The target is a protein containing an IclR family transcriptional regulator domain, from Microbacteriaceae. Its binding site combines a strand, neighboring helices and flexible-looking loops.

Target sequence: MPRPLRRPGHGPAVDPDDQPGGGRGPLHATGVGRALLAGRDEEWLRRWFSTPRDRETVHTVIDEAELRAEIERTRARGYATTREQMTLGNVSVAVALPHVGGLPPIAVGLVVHLERVAGAEAERRLSALVVQSAREIHAAIREP

The starting design is a 63-residue minibinder: MTLEILLRNLRKLAKEYKKEYGDDAVAEVMIEDGDNVLTALVTVSPIVIYDGGQKTIYELEED

The predicted pose of the binder on its target:
Amino acid sequence: MPRPLRRPGHGPAVDPDDQPGGGRGPLHATGVGRALLAGRDEEWLRRWFSTPRDRETVHTVIDEAELRAEIERTRARGYATTREQMTLGNVSVAVALPHVGGLPPIAVGLVVHLERVAGAEAERRLSALVVQSAREIHAAIREP
Amino acid sequence: MTLEILLRNLRKLAKEYKKEYGDDAVAEVMIEDGDNVLTALVTVSPIVIYDGGQKTIYELEED
């Protein structure tokens, strides 16, 4: 039986009593987080990188040079991916929406079990599904 | 409304994945607005929204 996928994409930020609400959740370890990072300018990224990143799993990328490479890859191909960065056994694909006036930055994505996304072809197929959904969402919110 | 449009399309995405792969997925949105981040985790049902650390179970109306 597949494991539940109800876990948040940015982990411990779900403890409202003790944690800052809208903070900088695990942007480095979630697909939607990486998609939003890819849209940030260098000044913002420099400030963000000045504080440490949490290691959520043994696979979590926390090194600045490695994360900047992930950001550049995301920028080049138009979507972000994670493999077991937040939760073992999970893979995510996410896309930041193009800017819509009057709205804050928005990213959308899908989190699935690792065994369903083996290899580059499966990742490409999943990313196409998410990219198309992002296009439909953008069109819908741009033209209310 | 923008949020409802997001949630309905994310539910559609989760449904499409389940139809194609026969497995569950969580669709996700993250909205970064100044000091606050809203995250919604969307399955076919239910929808869970995290806003400022507050968790809410949300139900979309059927079409």
């Amino acid at each position: 039986m597949p494991r539940p996928l109800r876990r948040p994409g940015h982990g411990p930020a779900v403890d409202p009593d003790d944690q800052p609400g809208g903070g900088r959740g695990p942007l480095h370890a979630t697909g939607v987080g990486r998609a939003l990072l890819a849209g940030r300018d260098e000044e913002w990224l420099r400030r963000w990188f000045s504080t440490p990143r949490d290691r959520e799993t043994v696979h979590t990328v926390i090194d600045e040079a490695e994360l900047r490479a992930e950001i550049e890859r995301t920028r080049a191909r138009g979507y972000a991916t994670t493999r077991e960065q937040m939760t073992l056994g999970n893979v995510s694909v996410a896309v930041a929406l193009p800017h819509v006036g009057g709205l804050p930055p928005i990213a959308v994505g899908l989190v699935v079990h690792l065994e369903r996304v083996a290899g580059a072809e499966a990742e490409r197929r999943l990313s196409a599904l998410v990219v198309q959904s992002a296009r439909e969402i953008h069109a819908a919110i741009r033209e209310p | 409304m923008t949020l409802e449009i997001l949630l309905r399309n994310l539910r559609k995405l989760a449904k499409e994945y389940k139809k194609e792969y026969g497995d569950d997925a969580v669709a996700e949105v993250m909205i970064e607005d100044g000091d606050n981040v809203l995250t919604a985790l969307v399955t076919v049902s239910p929808i869970v929204i995290y806003d400022g650390g507050q968790k809410t179970i949300y139900e979309l109306e059927e079409d």

The binder's first strand pairs with the target's backbone from Pro105 to Val111, while its helix lies against the target's Leu129, Ile137 and Ile141. All structures and binding outcomes here are computed, not measured. Every swap is in the binder, and each mutant is compared with the parent, the best design so far.

## Mutant 1

Swapping glutamate 32 to arginine and leucine 41 to methionine is predicted to weaken binding greatly. Glu32 forms salt bridges with the target's Arg24 and Arg40; arginine loses them and may be repelled by those like charges. Met41 makes no lasting contact, and the binder shifts.

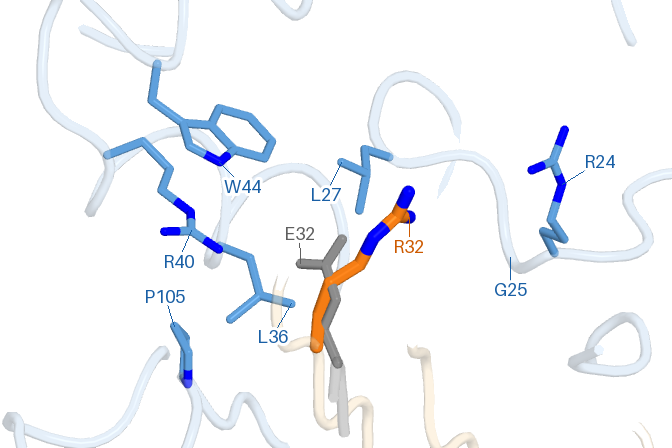
Glutamate 32 to arginine near target Arg24, Leu27 and Arg40, with the old side chain gray, the new one orange and target residues blue. Only one of the repeated predictions is pictured each time, with dashes for its possible hydrogen bonds; the text counts only contacts that most of the models share.

## Mutant 2

With glutamate 20 to leucine and tyrosine 50 to phenylalanine, predicted binding is essentially unchanged. Position 20 trades a salt bridge with the target's Arg125 for packing against its Leu129, and Phe50 reaches its Gln19. Gains and losses may cancel, and the parent stays.

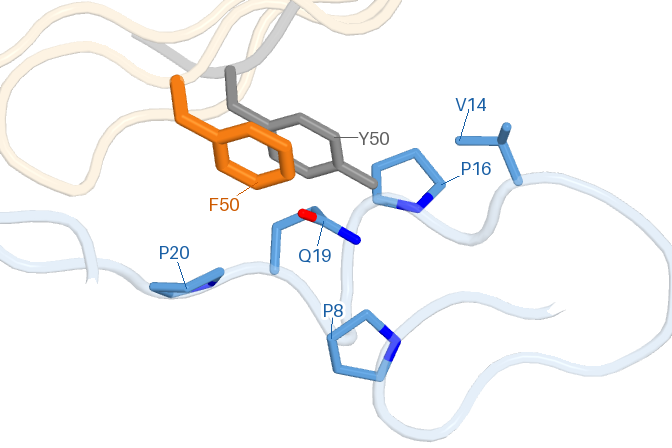
Tyrosine 50 to phenylalanine near target Pro16 and Gln19.

## Mutant 3

Leucine 6 to phenylalanine with valine 37 to leucine is predicted to destabilize the complex severely. Phe6 adds the target's Ile137 and Ile141 to its Ile106 contact, and Leu37 reaches target Leu27. However, the binder moves, and its Leu10 and Leu13 lose hydrophobic contacts. The added bulk may unseat the helix.

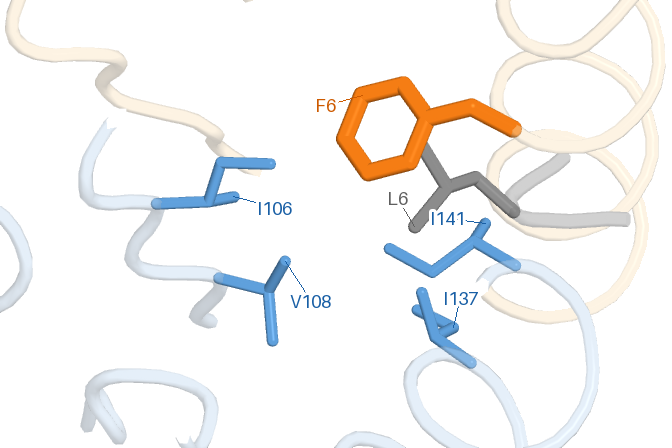
Leucine 6 to phenylalanine among target Ile106, Ile137 and Ile141.

## Mutant 4

Predicted binding is stronger with threonine 2 to isoleucine, valine 26 to isoleucine and glutamate 32 to leucine. Ile2 keeps the same hydrophobic partners, while Ile26 moves from the target's Leu5 to its Val14 and Pro16. Leu32 gives up the salt bridges and rests against target Trp44. Better nonpolar packing could explain the gain, though no swap is tested alone. This mutant becomes the parent.

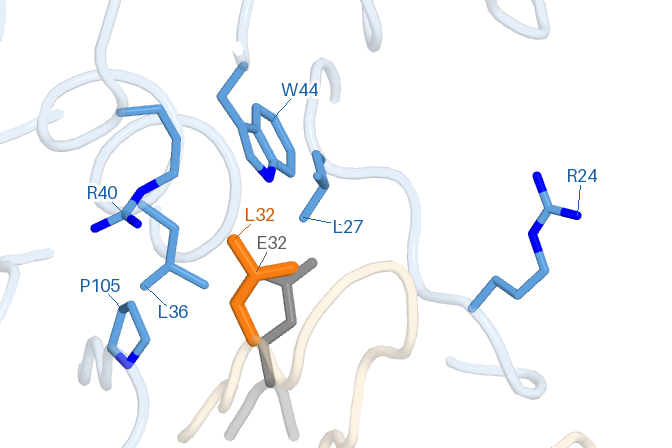
Glutamate 32 to leucine near target Arg24, Arg40 and Trp44.

## Mutant 5

Changing leucine 13 to phenylalanine and isoleucine 26 to proline makes predicted binding much weaker. Phe13 keeps leucine's partners, but Pro26 loses the backbone hydrogen bond to the target's Val111, and the binder repositions. Proline has no amide hydrogen to donate, so disrupted strand pairing is a likely cause.

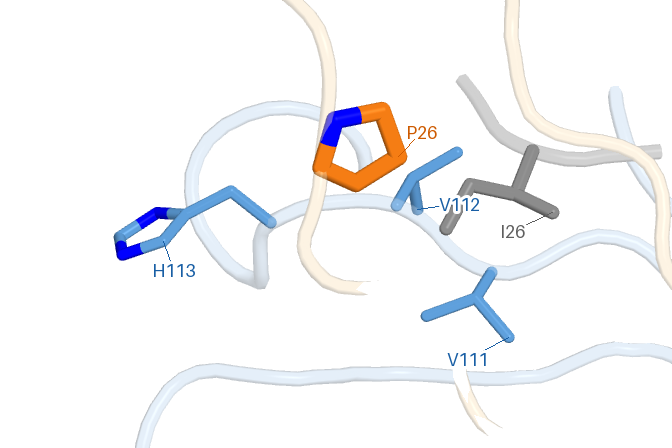
Isoleucine 26 to proline beside target Val111, with the old binder overlaid on the new pose.

## Mutant 6

Tyrosine 17 to phenylalanine and tyrosine 50 to isoleucine are together predicted to weaken binding. Phe17 keeps the target's Val112 and Leu126 and adds its Leu110 and Leu129. Ile50 loses contact with target Gly21, and the binder's Lys55 loses its salt bridge to target Asp17. Those losses may outweigh the extra packing.

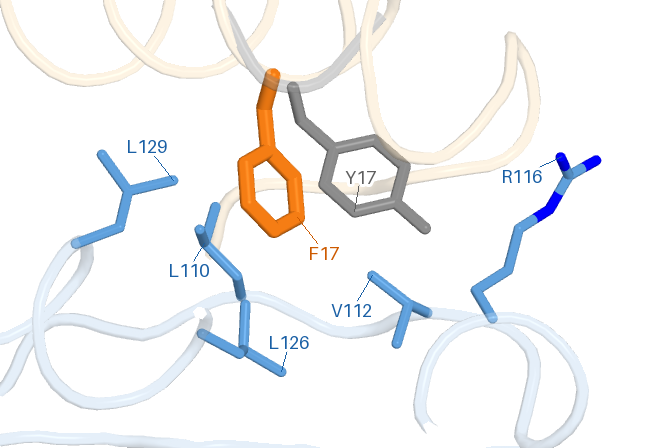
Tyrosine 17 to phenylalanine among target Leu110, Val112, Leu126 and Leu129.

## Mutant 7

Valine 29 to alanine with proline 46 to lysine is predicted to stabilize the complex substantially. Pro46 has no regular partner, whereas Lys46 forms salt bridges with the target's Asp15 and Asp17 and lies against its Pro16. Ala29 only grazes target Val108, but the binder's helix gains contacts with target Ile137 and Ala140. Complementary charge and a better-seated helix may both contribute. Both swaps pass into the new parent.

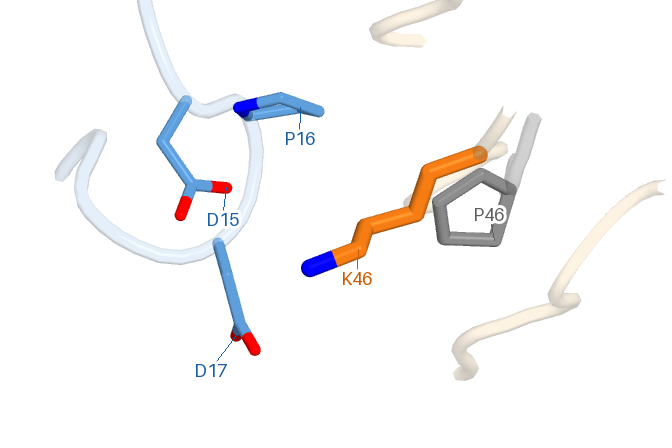
Proline 46 to lysine beside target Asp15, Pro16 and Asp17.

## Mutant 8

Predicted binding holds steady with lysine 12 to histidine and methionine 30 to isoleucine. His12 loses the salt bridge to the target's Glu136, suggesting that this pair is dispensable. Ile30 covers less of the target but retains its Val32 and Leu36 and the backbone bond to its Ala107. The parent is kept.

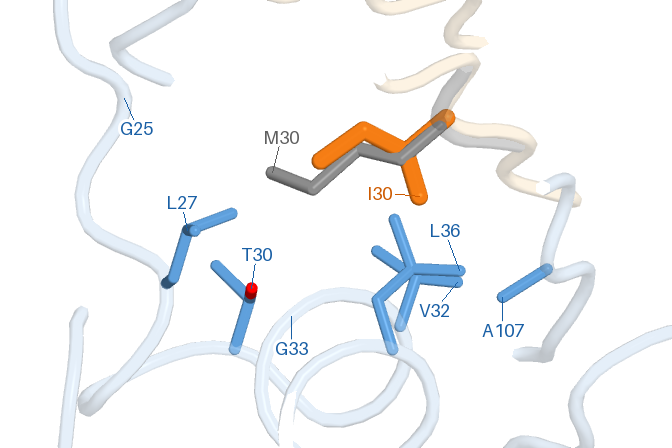
Methionine 30 to isoleucine near target Val32, Leu36 and Ala107.

## Mutant 9

Aspartate 24 to serine, aspartate 35 to glycine and valine 48 to alanine leave predicted binding about level. Both aspartates sit in loops with little or no target contact. Ala48 lets go of the target's Asp17 but keeps its Pro16, and the binder's Ile57 now meets Asp17, perhaps compensating. These swaps are not retained.

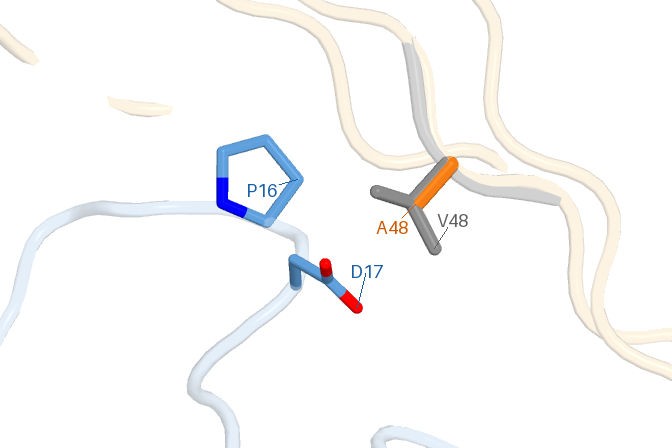
Valine 48 to alanine beside target Pro16 and Asp17.

## Mutant 10

Combining glutamate 28 to aspartate, methionine 30 to phenylalanine and tyrosine 50 to tryptophan has little effect on predicted binding. Asp28 adds a hydrogen bond to the target's Gly109 backbone, Phe30 spreads onto its Pro26 and Thr30, and Trp50 meets its Gly21. Extra contacts do not guarantee a gain, and the parent stands.

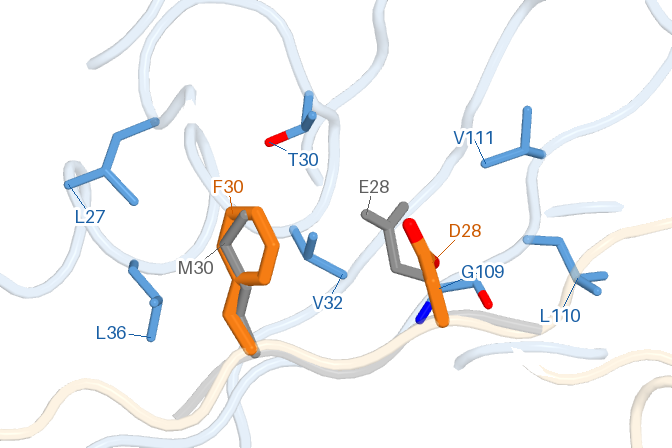
Methionine 30 to phenylalanine and glutamate 28 to aspartate near target Leu27, Val32 and Gly109.

## Mutant 11

Predicted binding is weaker with leucine 6 to arginine and alanine 25 to leucine. Arg6 abandons the target's Ile106 and Ile137, a greasy surface that probably suits a charge poorly. Leu25 settles against target Leu110, but the binder shifts and its Ile5 and Asn9 lose their packing.

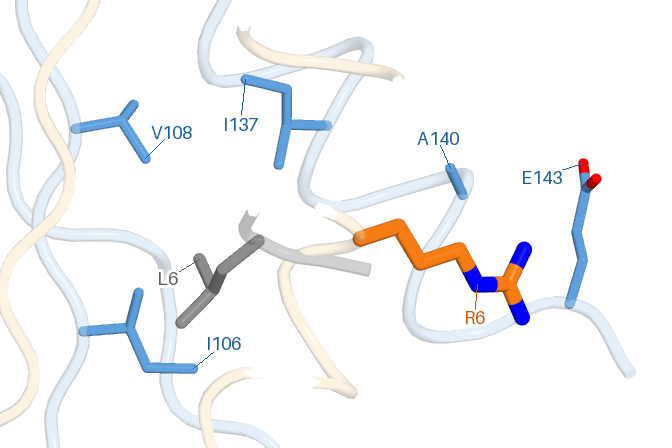
Leucine 6 to arginine near target Ile106, Ile137 and Glu143.

## Mutant 12

Isoleucine 26 to serine, lysine 46 to arginine and isoleucine 57 to serine bring no clear change in predicted binding. Ser26 packs less but, unlike proline, keeps the backbone bond to the target's Val111. Arg46 retains the salt bridge to target Asp17 while losing Asp15, and Ser57 hydrogen-bonds to Asp17. The parent remains.

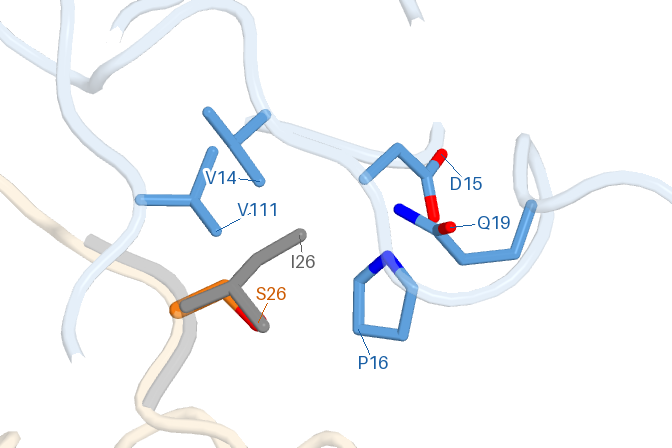
Isoleucine 26 to serine near target Val14, Pro16 and Val111.

## Mutant 13

The predicted complex is about as stable with glutamate 20 to aspartate, aspartate 24 to tyrosine and glutamate 28 to valine. Positions 20 and 24 only brush the target, before and after. Val28 preserves packing against the target's Val32 and the backbone bond to its Gly109, so the acid seems unnecessary. Nothing is carried forward.

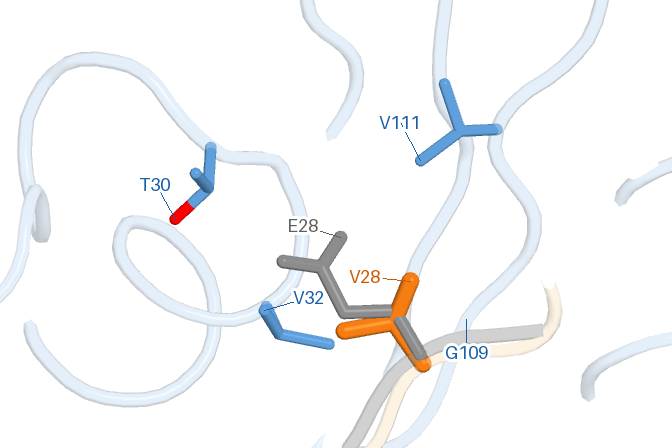
Glutamate 28 to valine beside target Val32 and Gly109.

## Mutant 14

Glutamate 20 to aspartate, now with glutamate 28 to lysine, scarcely alters predicted binding. Asp20 stays peripheral, and Lys28 keeps the target's Val32 and Gly109 despite the reversed charge. Position 28 appears to work mainly through its backbone. The parent is unchanged.

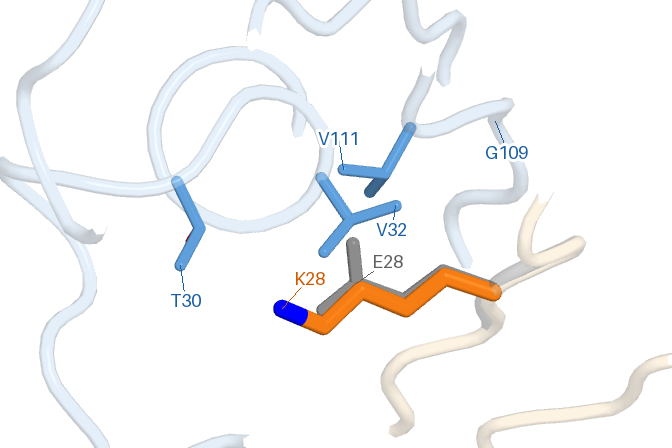
Glutamate 28 to lysine beside target Val32 and Gly109.

## Mutant 15

With asparagine 9 to leucine and leucine 13 to alanine, predicted binding stays similar. Leu9 keeps the target's Ile137, while Ala13 loses its Leu110 and Leu129. The binder's Tyr17 takes over those partners and hydrogen-bonds to target Ser133, possibly filling the vacated space. The parent is retained.

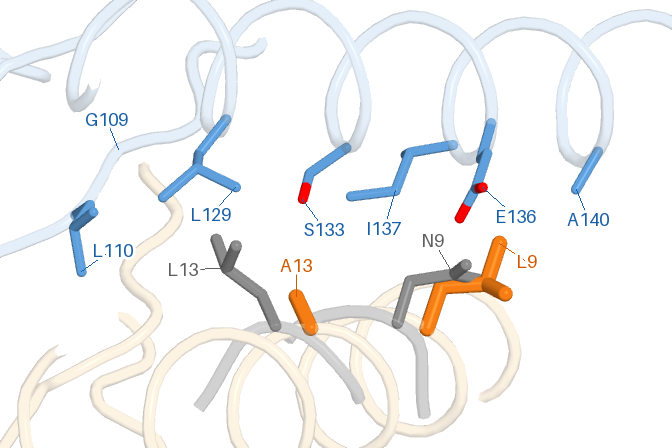
Asparagine 9 to leucine and leucine 13 to alanine near target Leu110, Leu129, Ser133 and Ile137.

## Mutant 16

Leucine 10 to tryptophan, glutamate 28 to aspartate and leucine 41 to proline are predicted to destabilize the complex sharply. Trp10 keeps the target's Val108 and adds its Ile137, but the binder's Leu6 and Leu13 lose packing. Pro41 loses target Pro16 and Gln19 and may distort its own strand. Asp28 keeps its contacts and was tolerated earlier, so the other swaps are likelier causes.

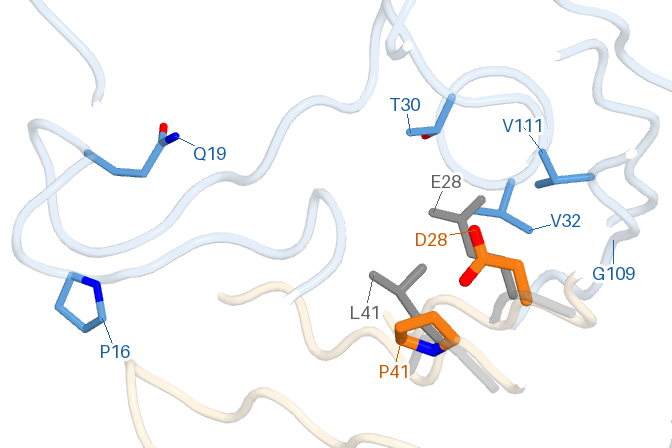
Glutamate 28 to aspartate and leucine 41 to proline near target Pro16, Gln19, Val32 and Gly109.

## The final design

Mutant 7 is the best overall, with a confidently modelled interface and much stronger predicted binding than the start. It carries Ile2, Ile26, Ala29, Leu32 and Lys46.

Final sequence: MILEILLRNLRKLAKEYKKEYGDDAIAEAMILDGDNVLTALVTVSKIVIYDGGQKTIYELEED

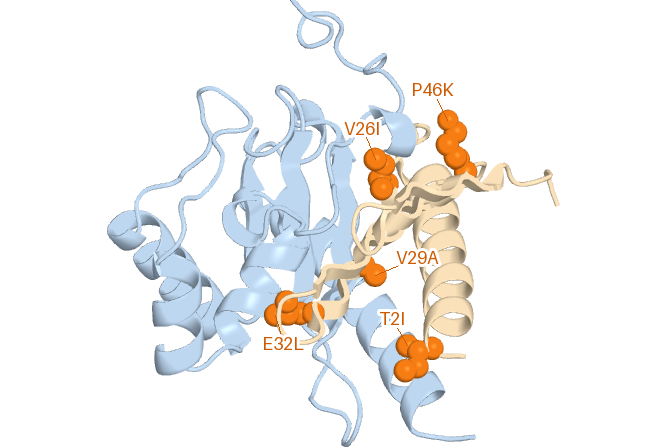
The final complex, with the target pale blue, the binder pale orange and side chains that differ from the start as orange spheres.

The predictions favor a binder strand whose positions 26, 28, 30 and 32 pair with the target's backbone. Side chains at 26 and 28 can vary, while 30 accepts several hydrophobic shapes against target Val32 and Leu36. The best design has alanine at 29 and leucine at 32, facing target Trp44.

Along the binder's helix, the models favor leucines at 6 and 10 against the target's Ile106, Val108 and Ile137, with Leu13 or Tyr17 covering its Leu110 and Leu129. A positive side chain at 46 suits the target's acidic Asp15 and Asp17, with Leu41 resting on its Pro16.

Features to avoid, each seen only alongside other swaps, are proline at strand positions 26 and 41, bulky aromatics at 6 and 10, and arginine at 6 or 32.